Scientist: How does a nanobody grip a site built mostly of loops, where oily side chains sit among acidic groups and backbone atoms that need hydrogen bonds? The target is a DUF3299 domain-containing protein from Rhodobacterales.

Target sequence: MRALPLIALALLSQPAMANPWDLITGITYKETETETSWSVEKTIPEELRAQAGEFTITGFYVPVEAQAQVTQFLLVPDPADCPFCGTNGYGPTLEVQMSRPVPDMAEATEVTVTGTLNFDESPETYRAVFLTEGALVN

Starting nanobody: EVQLVESGGGLVQPGGSLTLSCAASGSTSSINLMAWYRQAPGKKRELVAGIPNNGVTRYMDSVKGRFTISRDNAKNSVYLQMNSLRAEDTAVYYCAAFNPFTPSRPYWGQGTLVTVSS

This is the structural model for those sequences.
Amino acid sequence: MRALPLIALALLSQPAMANPWDLITGITYKETETETSWSVEKTIPEELRAQAGEFTITGFYVPVEAQAQVTQFLLVPDPADCPFCGTNGYGPTLEVQMSRPVPDMAEATEVTVTGTLNFDESPETYRAVFLTEGALVN
Amino acid sequence: EVQLVESGGGLVQPGGSLTLSCAASGSTSSINLMAWYRQAPGKKRELVAGIPNNGVTRYMDSVKGRFTISRDNAKNSVYLQMNSLRAEDTAVYYCAAFNPFTPSRPYWGQGTLVTVSS
């Protein structure tokens, strides 16, 4: 019986997918500034682009506004991360726009959100990806 | 448009103290985070301290316990109290302001030089 080839095939089929945050932090940015303009060119990993549409990610809540009901917030991959510690003032973050308001949470609360992954191709913003129609998942 | 006006830089001896100030003016209602960055010759600009409207202040490790960031929202101002200054703190210090939900180029001050030397 050739059970060894089947076992090896099963091992090859195990997930080796990159963490969604590894893909997000793999986005690169090239700024161009002249006396009259500023722009940023983004290079988004193809594996991340392939996840357009329904998307689920786990991260840590960063409150941006002091509101009892929250429709928009940031997620970071590590509770100790500074979302604004990059050399251009921005670190690895994901903007989440909720489908409906949720009660505010403690900073650094771990949450899993599902929603629609969108790409921002505008040269006038560092935002490269964001989640719309977000919903909390248990 | 936001304008940032920095003050308080200068020459100081090792072990000395300085207070940096940054006042924001213009269309400030969209600003959420204010921060101090610094850039030494030949090095990348790095965050020194950040203070969001709501949330936890953050410091780079080498300044914890020596530097304190504070904010006066009524004056749209941010301050950096620098104590126990060392030669390695010599840099141009920049005030920055931005909104994390409309992450365009951050607003930057022109910078203020801090020189720590005997």
């Amino acid at each position: 019986m050739r059970a060894l080839p089947l076992i090896a095939l099963a091992l090859l089929s195990q997930p080796a997918m990159a963490n969604p945050w590894d893909l997000i932090t793999g986005i690169t940015y090239k700024e161009t500034e002249t006396e009259t303009s500023w722009s940023v060119e983004k290079t988004i990993p193809e594996e991340l682009r392939a996840q357009a549409g329904e998307f689920t990610i786990t991260g840590f809540y960063v409150p941006v506004e002091a509101q009892a009901q929250v429709t928009q917030f940031l997620l970071v991959p590590d509770p100790a991360d500074c979302p604004f510690c990059g050399t251009n003032g921005y670190g690895p973050t994901l903007e989440v726009q909720m489908s409906r308001p949720v009660p505010d949470m403690a900073e650094a609360t771990e949450v899993t959100v599902t929603g629609t992954l969108n790409f921002d191709e505008s040269p006038e913003t560092y935002r490269a990806v964001f989640l719309t129609e977000g919903a909390l998942v248990n | 448009e936001v304008q940032l006006v920095e003050s308080g830089g200068g020459l100081v001896q090792p072990g000395g103290s300085l207070t940096l100030s940054c006042a924001a003016s213009g269309s400030t209602s969209s600003i959420n985070l204010m921060a101090w960055y610094r850039q030494a010759p030949g090095k990348k600009r790095e965050l020194v301290a950040g203070i969001p409207n709501n949330g936890v202040t953050r410091y780079m490790d080498s300044v914890k316990g020596r530097f304190t960031i504070s904010r006066d929202n009524a004056k749209n101002s941010v301050y950096l109290q620098m104590n126990s200054l060392r030669a390695e703190d010599t840099a141009v210090y920049y005030c920055a302001a931005f909104n994390p939900f409309t992450p365009s180029r951050p607003y930057w001050g022109q910078g203020t030089l801090v020189t720590v030397s005997s």

Colleague: Every structure and outcome here is computed, and none is measured. Numbering runs sequentially along each chain, not by an antibody scheme. Each variant is compared with its parent, the best design so far.

Scientist: Binder Arg58, in CDR2, touches target Cys82, and Pro106, in CDR3, touches target Tyr90. How would a variant carrying R58W and P106W fare?

Colleague: Likely worse than the parent. No reliable binding geometry emerges, so contacts offer no explanation, and neither substitution can be singled out.

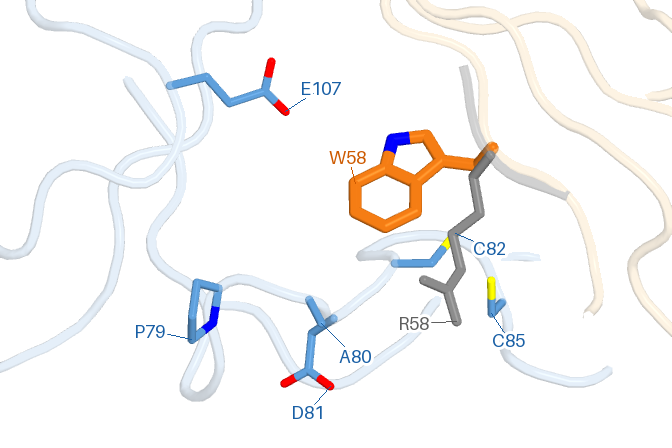
R58W overlaid on the parent's pose near target Cys82 and Glu107, with the old side chain gray, the new orange and target residues blue. The close-ups each come from a single predicted structure, whose polar contacts are dashed; a bond that most other predictions lack is treated as absent in the text.

Scientist: In CDR3, Ser104 hydrogen-bonds through its backbone to target Tyr90. Does S104Y enhance binding?

Colleague: No, predicted binding is diminished. The variant cannot be placed with confidence; perhaps the ring is too bulky here.

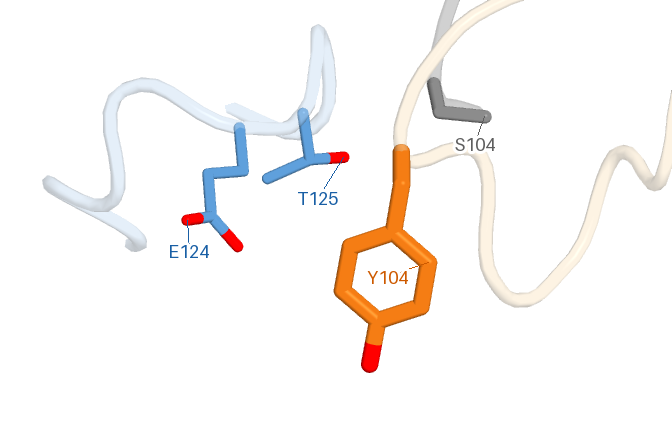
S104Y near target Glu124 and Thr125.

Scientist: Back at Arg58, beside target Cys82, will R58Y let the binder engage more strongly?

Colleague: Yes, in the prediction, and this becomes the parent. Tyr58 lies against target Pro83, plausibly because aromatic faces pair well with proline rings.

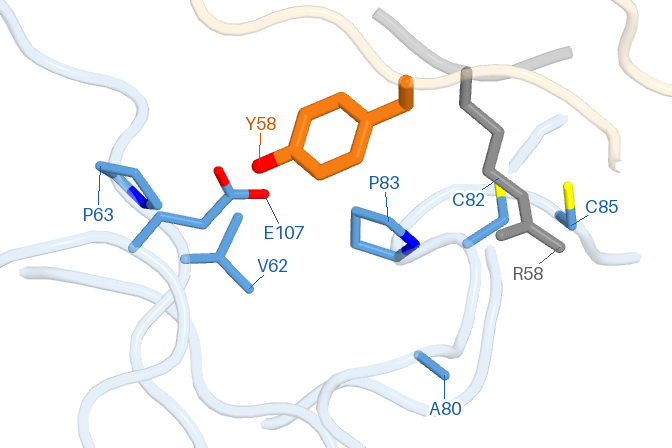
R58Y near target Cys82, Pro83 and Glu107.

Scientist: CDR3's Pro103 touches target Tyr90, Tyr126 and Arg127, with backbone hydrogen bonds to Thr125 and Tyr126. Does P103K send binding up, down or nowhere?

Colleague: Up, as modelled, and it is kept. Lys103 loses the Thr125 bond but retains the rest, and hydrogen-bonds to both side chain and backbone of target Thr93. Its long stem probably preserves packing while its amine reaches polar partners. Binder Asn53 also gains a bond to target Glu65.

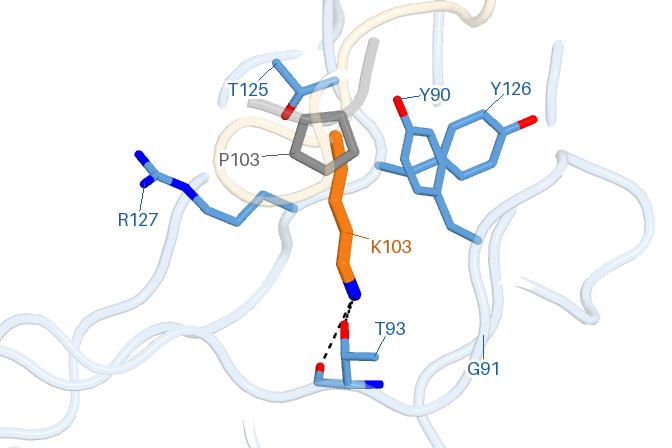
P103K near target Tyr90, Thr93 and Tyr126.

Scientist: Binder Pro106 rests on target Tyr90. What does P106I do to affinity?

Colleague: It is predicted to reduce it. Ile106 touches target Gly89 as well as Tyr90, so local contacts don't explain the drop. Proline's rigidity may help shape the loop.

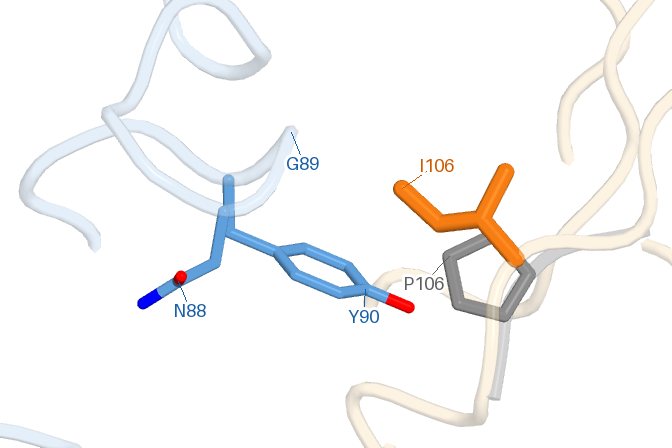
P106I near target Gly89 and Tyr90.

Scientist: CDR2's Pro52 contacts target Val64. How would the binder fare with P52F?

Colleague: Likely on par with the parent, which stays. Phe52 reaches target Val62, Val64 and Pro83, but binder Pro100 loses Val64, so gains and losses may cancel.

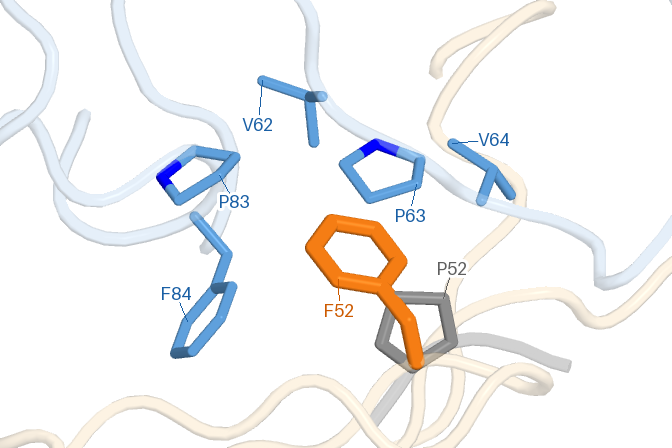
P52F near target Val62, Val64 and Pro83.

Scientist: CDR2's Asn54 lies along target Pro63 through Ala66, pairing backbones with Val64. CDR3's Arg105 forms a salt bridge with target Glu33 and touches Trp38. Do N54L and R105I together enhance binding?

Colleague: No, computed binding is diminished. Leu54 loses the backbone bond, while Ile105 touches target Trp38 and Tyr126 but cannot form the salt bridge. Either polar loss could be responsible.

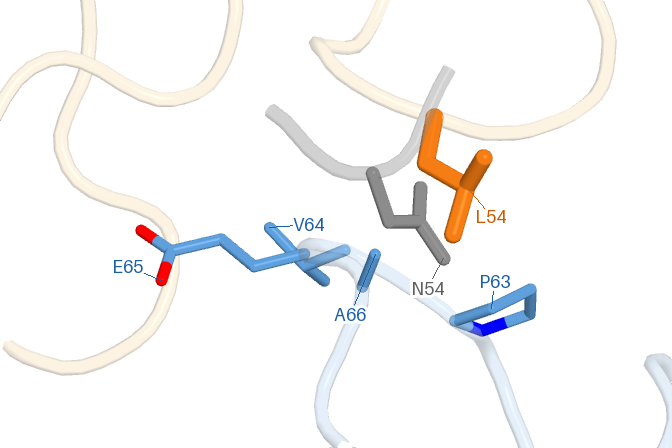
N54L near target Pro63, Val64, Glu65 and Ala66.

Scientist: Binder Lys103 bonds to target Thr93 while lying against Tyr90, Tyr126 and Arg127. Will K103L engage more strongly?

Colleague: No, less strongly, by prediction. Leu103 keeps that packing but loses both Thr93 bonds, which suggests the amine matters.

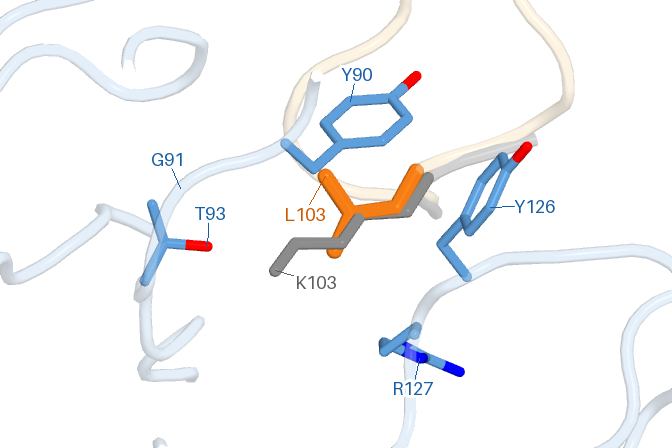
K103L near target Tyr90, Thr93 and Arg127.

Scientist: And with K103V, replacing that same Thr93-bonded lysine: up, down or flat?

Colleague: Far down, in the model. Val103 regains a backbone bond to target Thr125 but reaches neither Thr93 nor Arg127. It seems to lack length as well as polarity, and lysine stays.

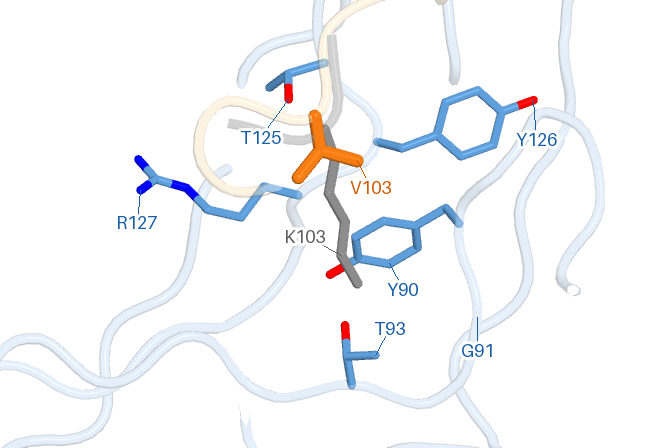
K103V near target Thr93, Thr125 and Arg127.

Scientist: CDR3's Phe98 touches target Gly89 and Tyr90, and binder Pro106 shares that tyrosine. What do F98V and P106D do to affinity?

Colleague: They reduce the predicted affinity. Val98 keeps only Tyr90, Asp106 finds no lasting partner, and framework Tyr37 loses its bond to the backbone of target Phe84. Thinner packing around Tyr90 may contribute, though the two effects aren't separated.

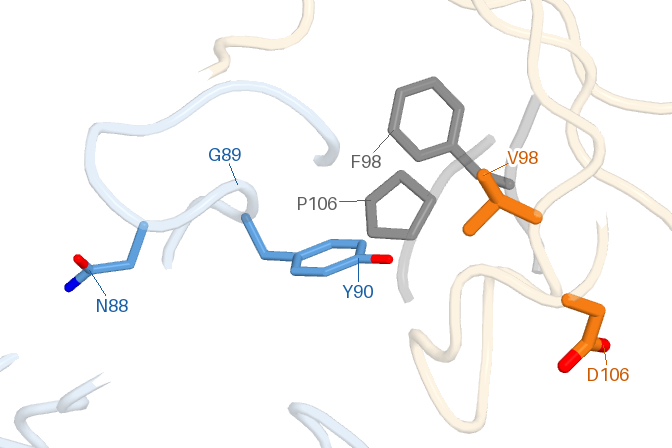
F98V and P106D near target Gly89 and Tyr90.

Scientist: Given binder Ser104's backbone bond to target Tyr90, how would S104G fare?

Colleague: Likely level with the parent, so serine remains. Gly104 makes the same bond. Taken with the tyrosine variant, this suggests that smallness matters more than serine's hydroxyl.

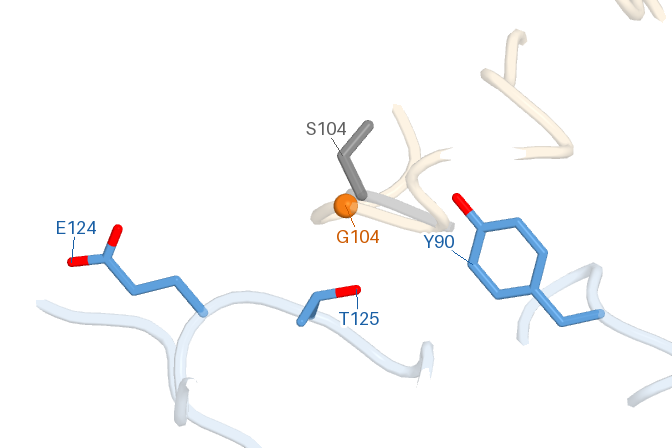
S104G near target Tyr90, Glu124 and Thr125.

Scientist: Is binding enhanced by F98T, which removes the ring touching target Gly89 and Tyr90?

Colleague: No, it is predicted to be essentially unaltered, and the parent stands. Thr98 still touches Tyr90. The ring looks dispensable, which casts suspicion on P106D in the earlier pair, although threonine is not valine.

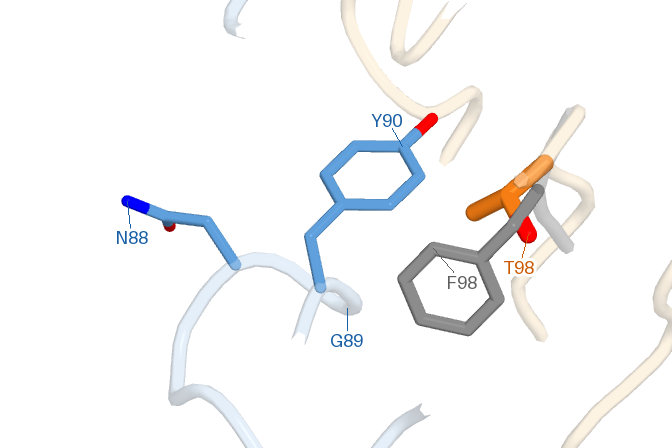
F98T near target Asn88, Gly89 and Tyr90.

Scientist: CDR2's Asn53 pairs backbones with target Val64 and hydrogen-bonds to Glu65. Will N53K engage more strongly?

Colleague: No, about as strongly in the model, so it isn't kept. Lys53 only grazes target Val64 and Ala66, with no salt bridge to Glu65. A new bond from binder Asn32 to Val64's backbone may compensate.

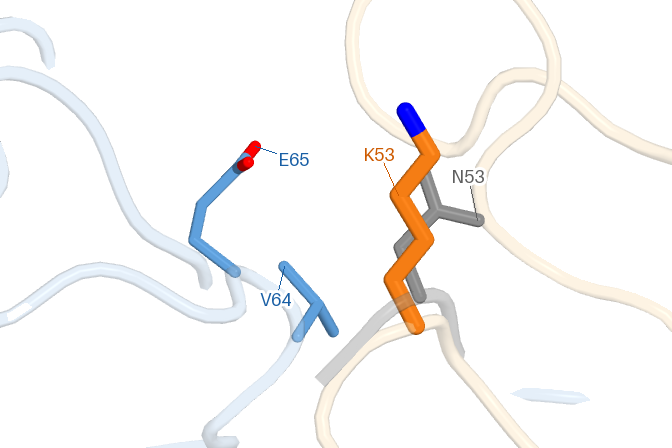
N53K near target Val64 and Glu65.

Scientist: Binder Asn54 still lines target Pro63 through Ala66. Up, down or flat for N54S?

Colleague: Predicted binding goes up, making this the parent. Ser54 keeps the backbone pairing with target Val64 and adds a hydrogen bond to Pro63's backbone. A short hydroxyl side chain probably suits such a close approach.

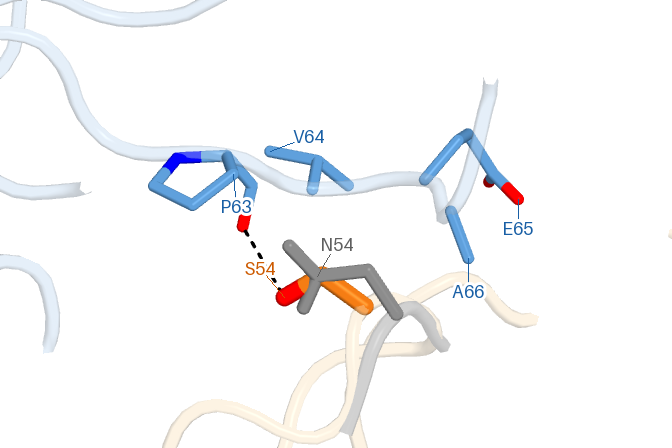
N54S near target Pro63, Val64 and Glu65.

Scientist: CDR1's Leu33 touches target Phe84, while CDR2's Gly50 has no consistent contact. What do L33H and G50E do to affinity?

Colleague: They are expected to reduce it. His33 and Glu50 both meet Phe84. Burying polar groups against that oily ring may be costly, but neither substitution can be blamed alone.

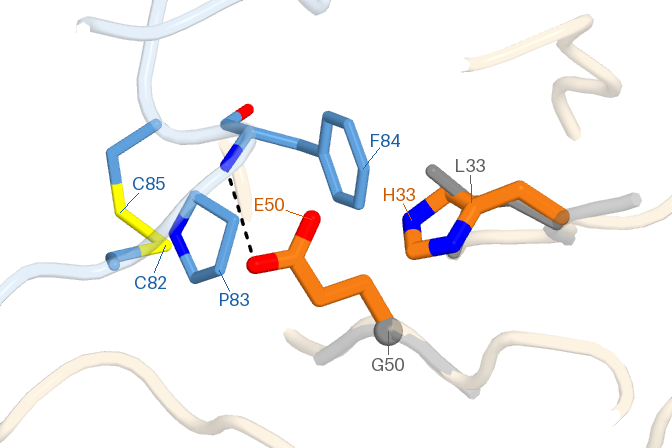
G50E and L33H near target Pro83, Phe84 and Cys85.

Scientist: With binder Leu33 on target Phe84, and CDR3's Pro100 on target Val64 and Leu74, how would L33G plus P100M fare?

Colleague: Likely far better than the parent, and both are kept. Met100 spans target Leu74, Pro83 and Phe84. Gly33 hardly meets Phe84, while binder Ala35 and Phe98 gain contact with it. Removing leucine may make room as flexible methionine fills the hydrophobic patch, but the credit belongs to the pair.

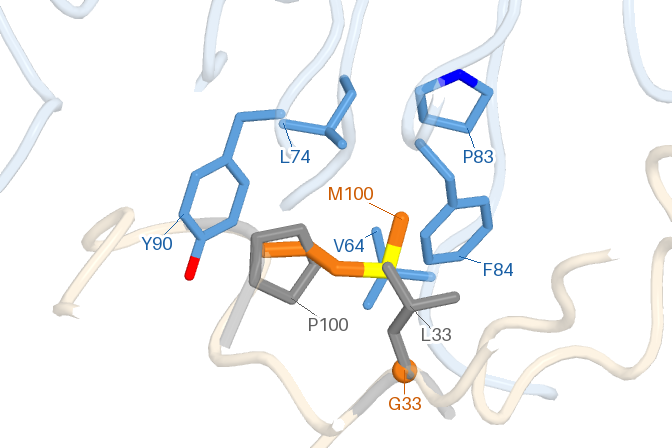
P100M and L33G near target Leu74, Pro83 and Phe84.

Scientist: Which design ranks best overall?

Colleague: The one carrying L33G, N54S, R58Y, P100M and P103K. It is predicted to be far better than the start, with a confidently modelled interface.

Its sequence: EVQLVESGGGLVQPGGSLTLSCAASGSTSSINGMAWYRQAPGKKRELVAGIPNSGVTYYMDSVKGRFTISRDNAKNSVYLQMNSLRAEDTAVYYCAAFNMFTKSRPYWGQGTLVTVSS

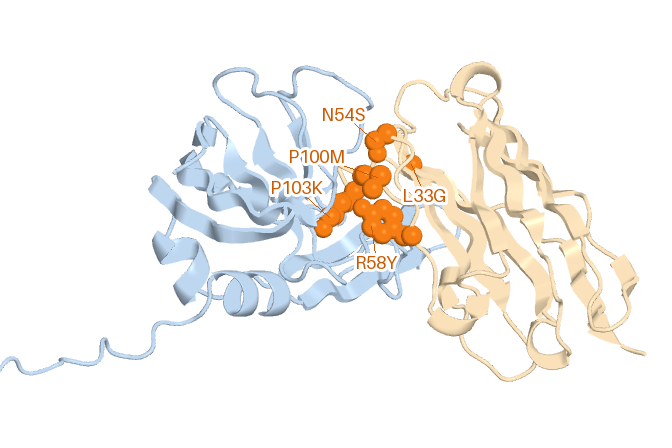
The whole final complex, with the target pale blue, the binder pale orange and side chains that differ from the start as orange spheres.

Scientist: So what does this target want from a binder?

Colleague: The predictions favor hydrophobic cover over target Leu74, Pro83 and Phe84, supplied by binder Met100, in combination with Gly33, and by Tyr58. They also favor polar side chains of matching reach: long Lys103 for target Thr93, and short Ser54 for the backbone of target Pro63. A small residue at binder position 104 and proline at 106 suit the region around target Tyr90. Binder Phe101 against target Val64 and Leu74, and Arg105 against target Glu33, also form part of the interface, though no variant isolates their value.

Binder positions 52, 53 and 98 each tolerate a substitution without gain. The predictions argue against leucine or valine at 103, a large ring at 104 and replacing Pro106. Less certainly, since the evidence comes from pairs, they disfavor polar groups crowding target Phe84 and aliphatic replacements at binder positions 54 and 105.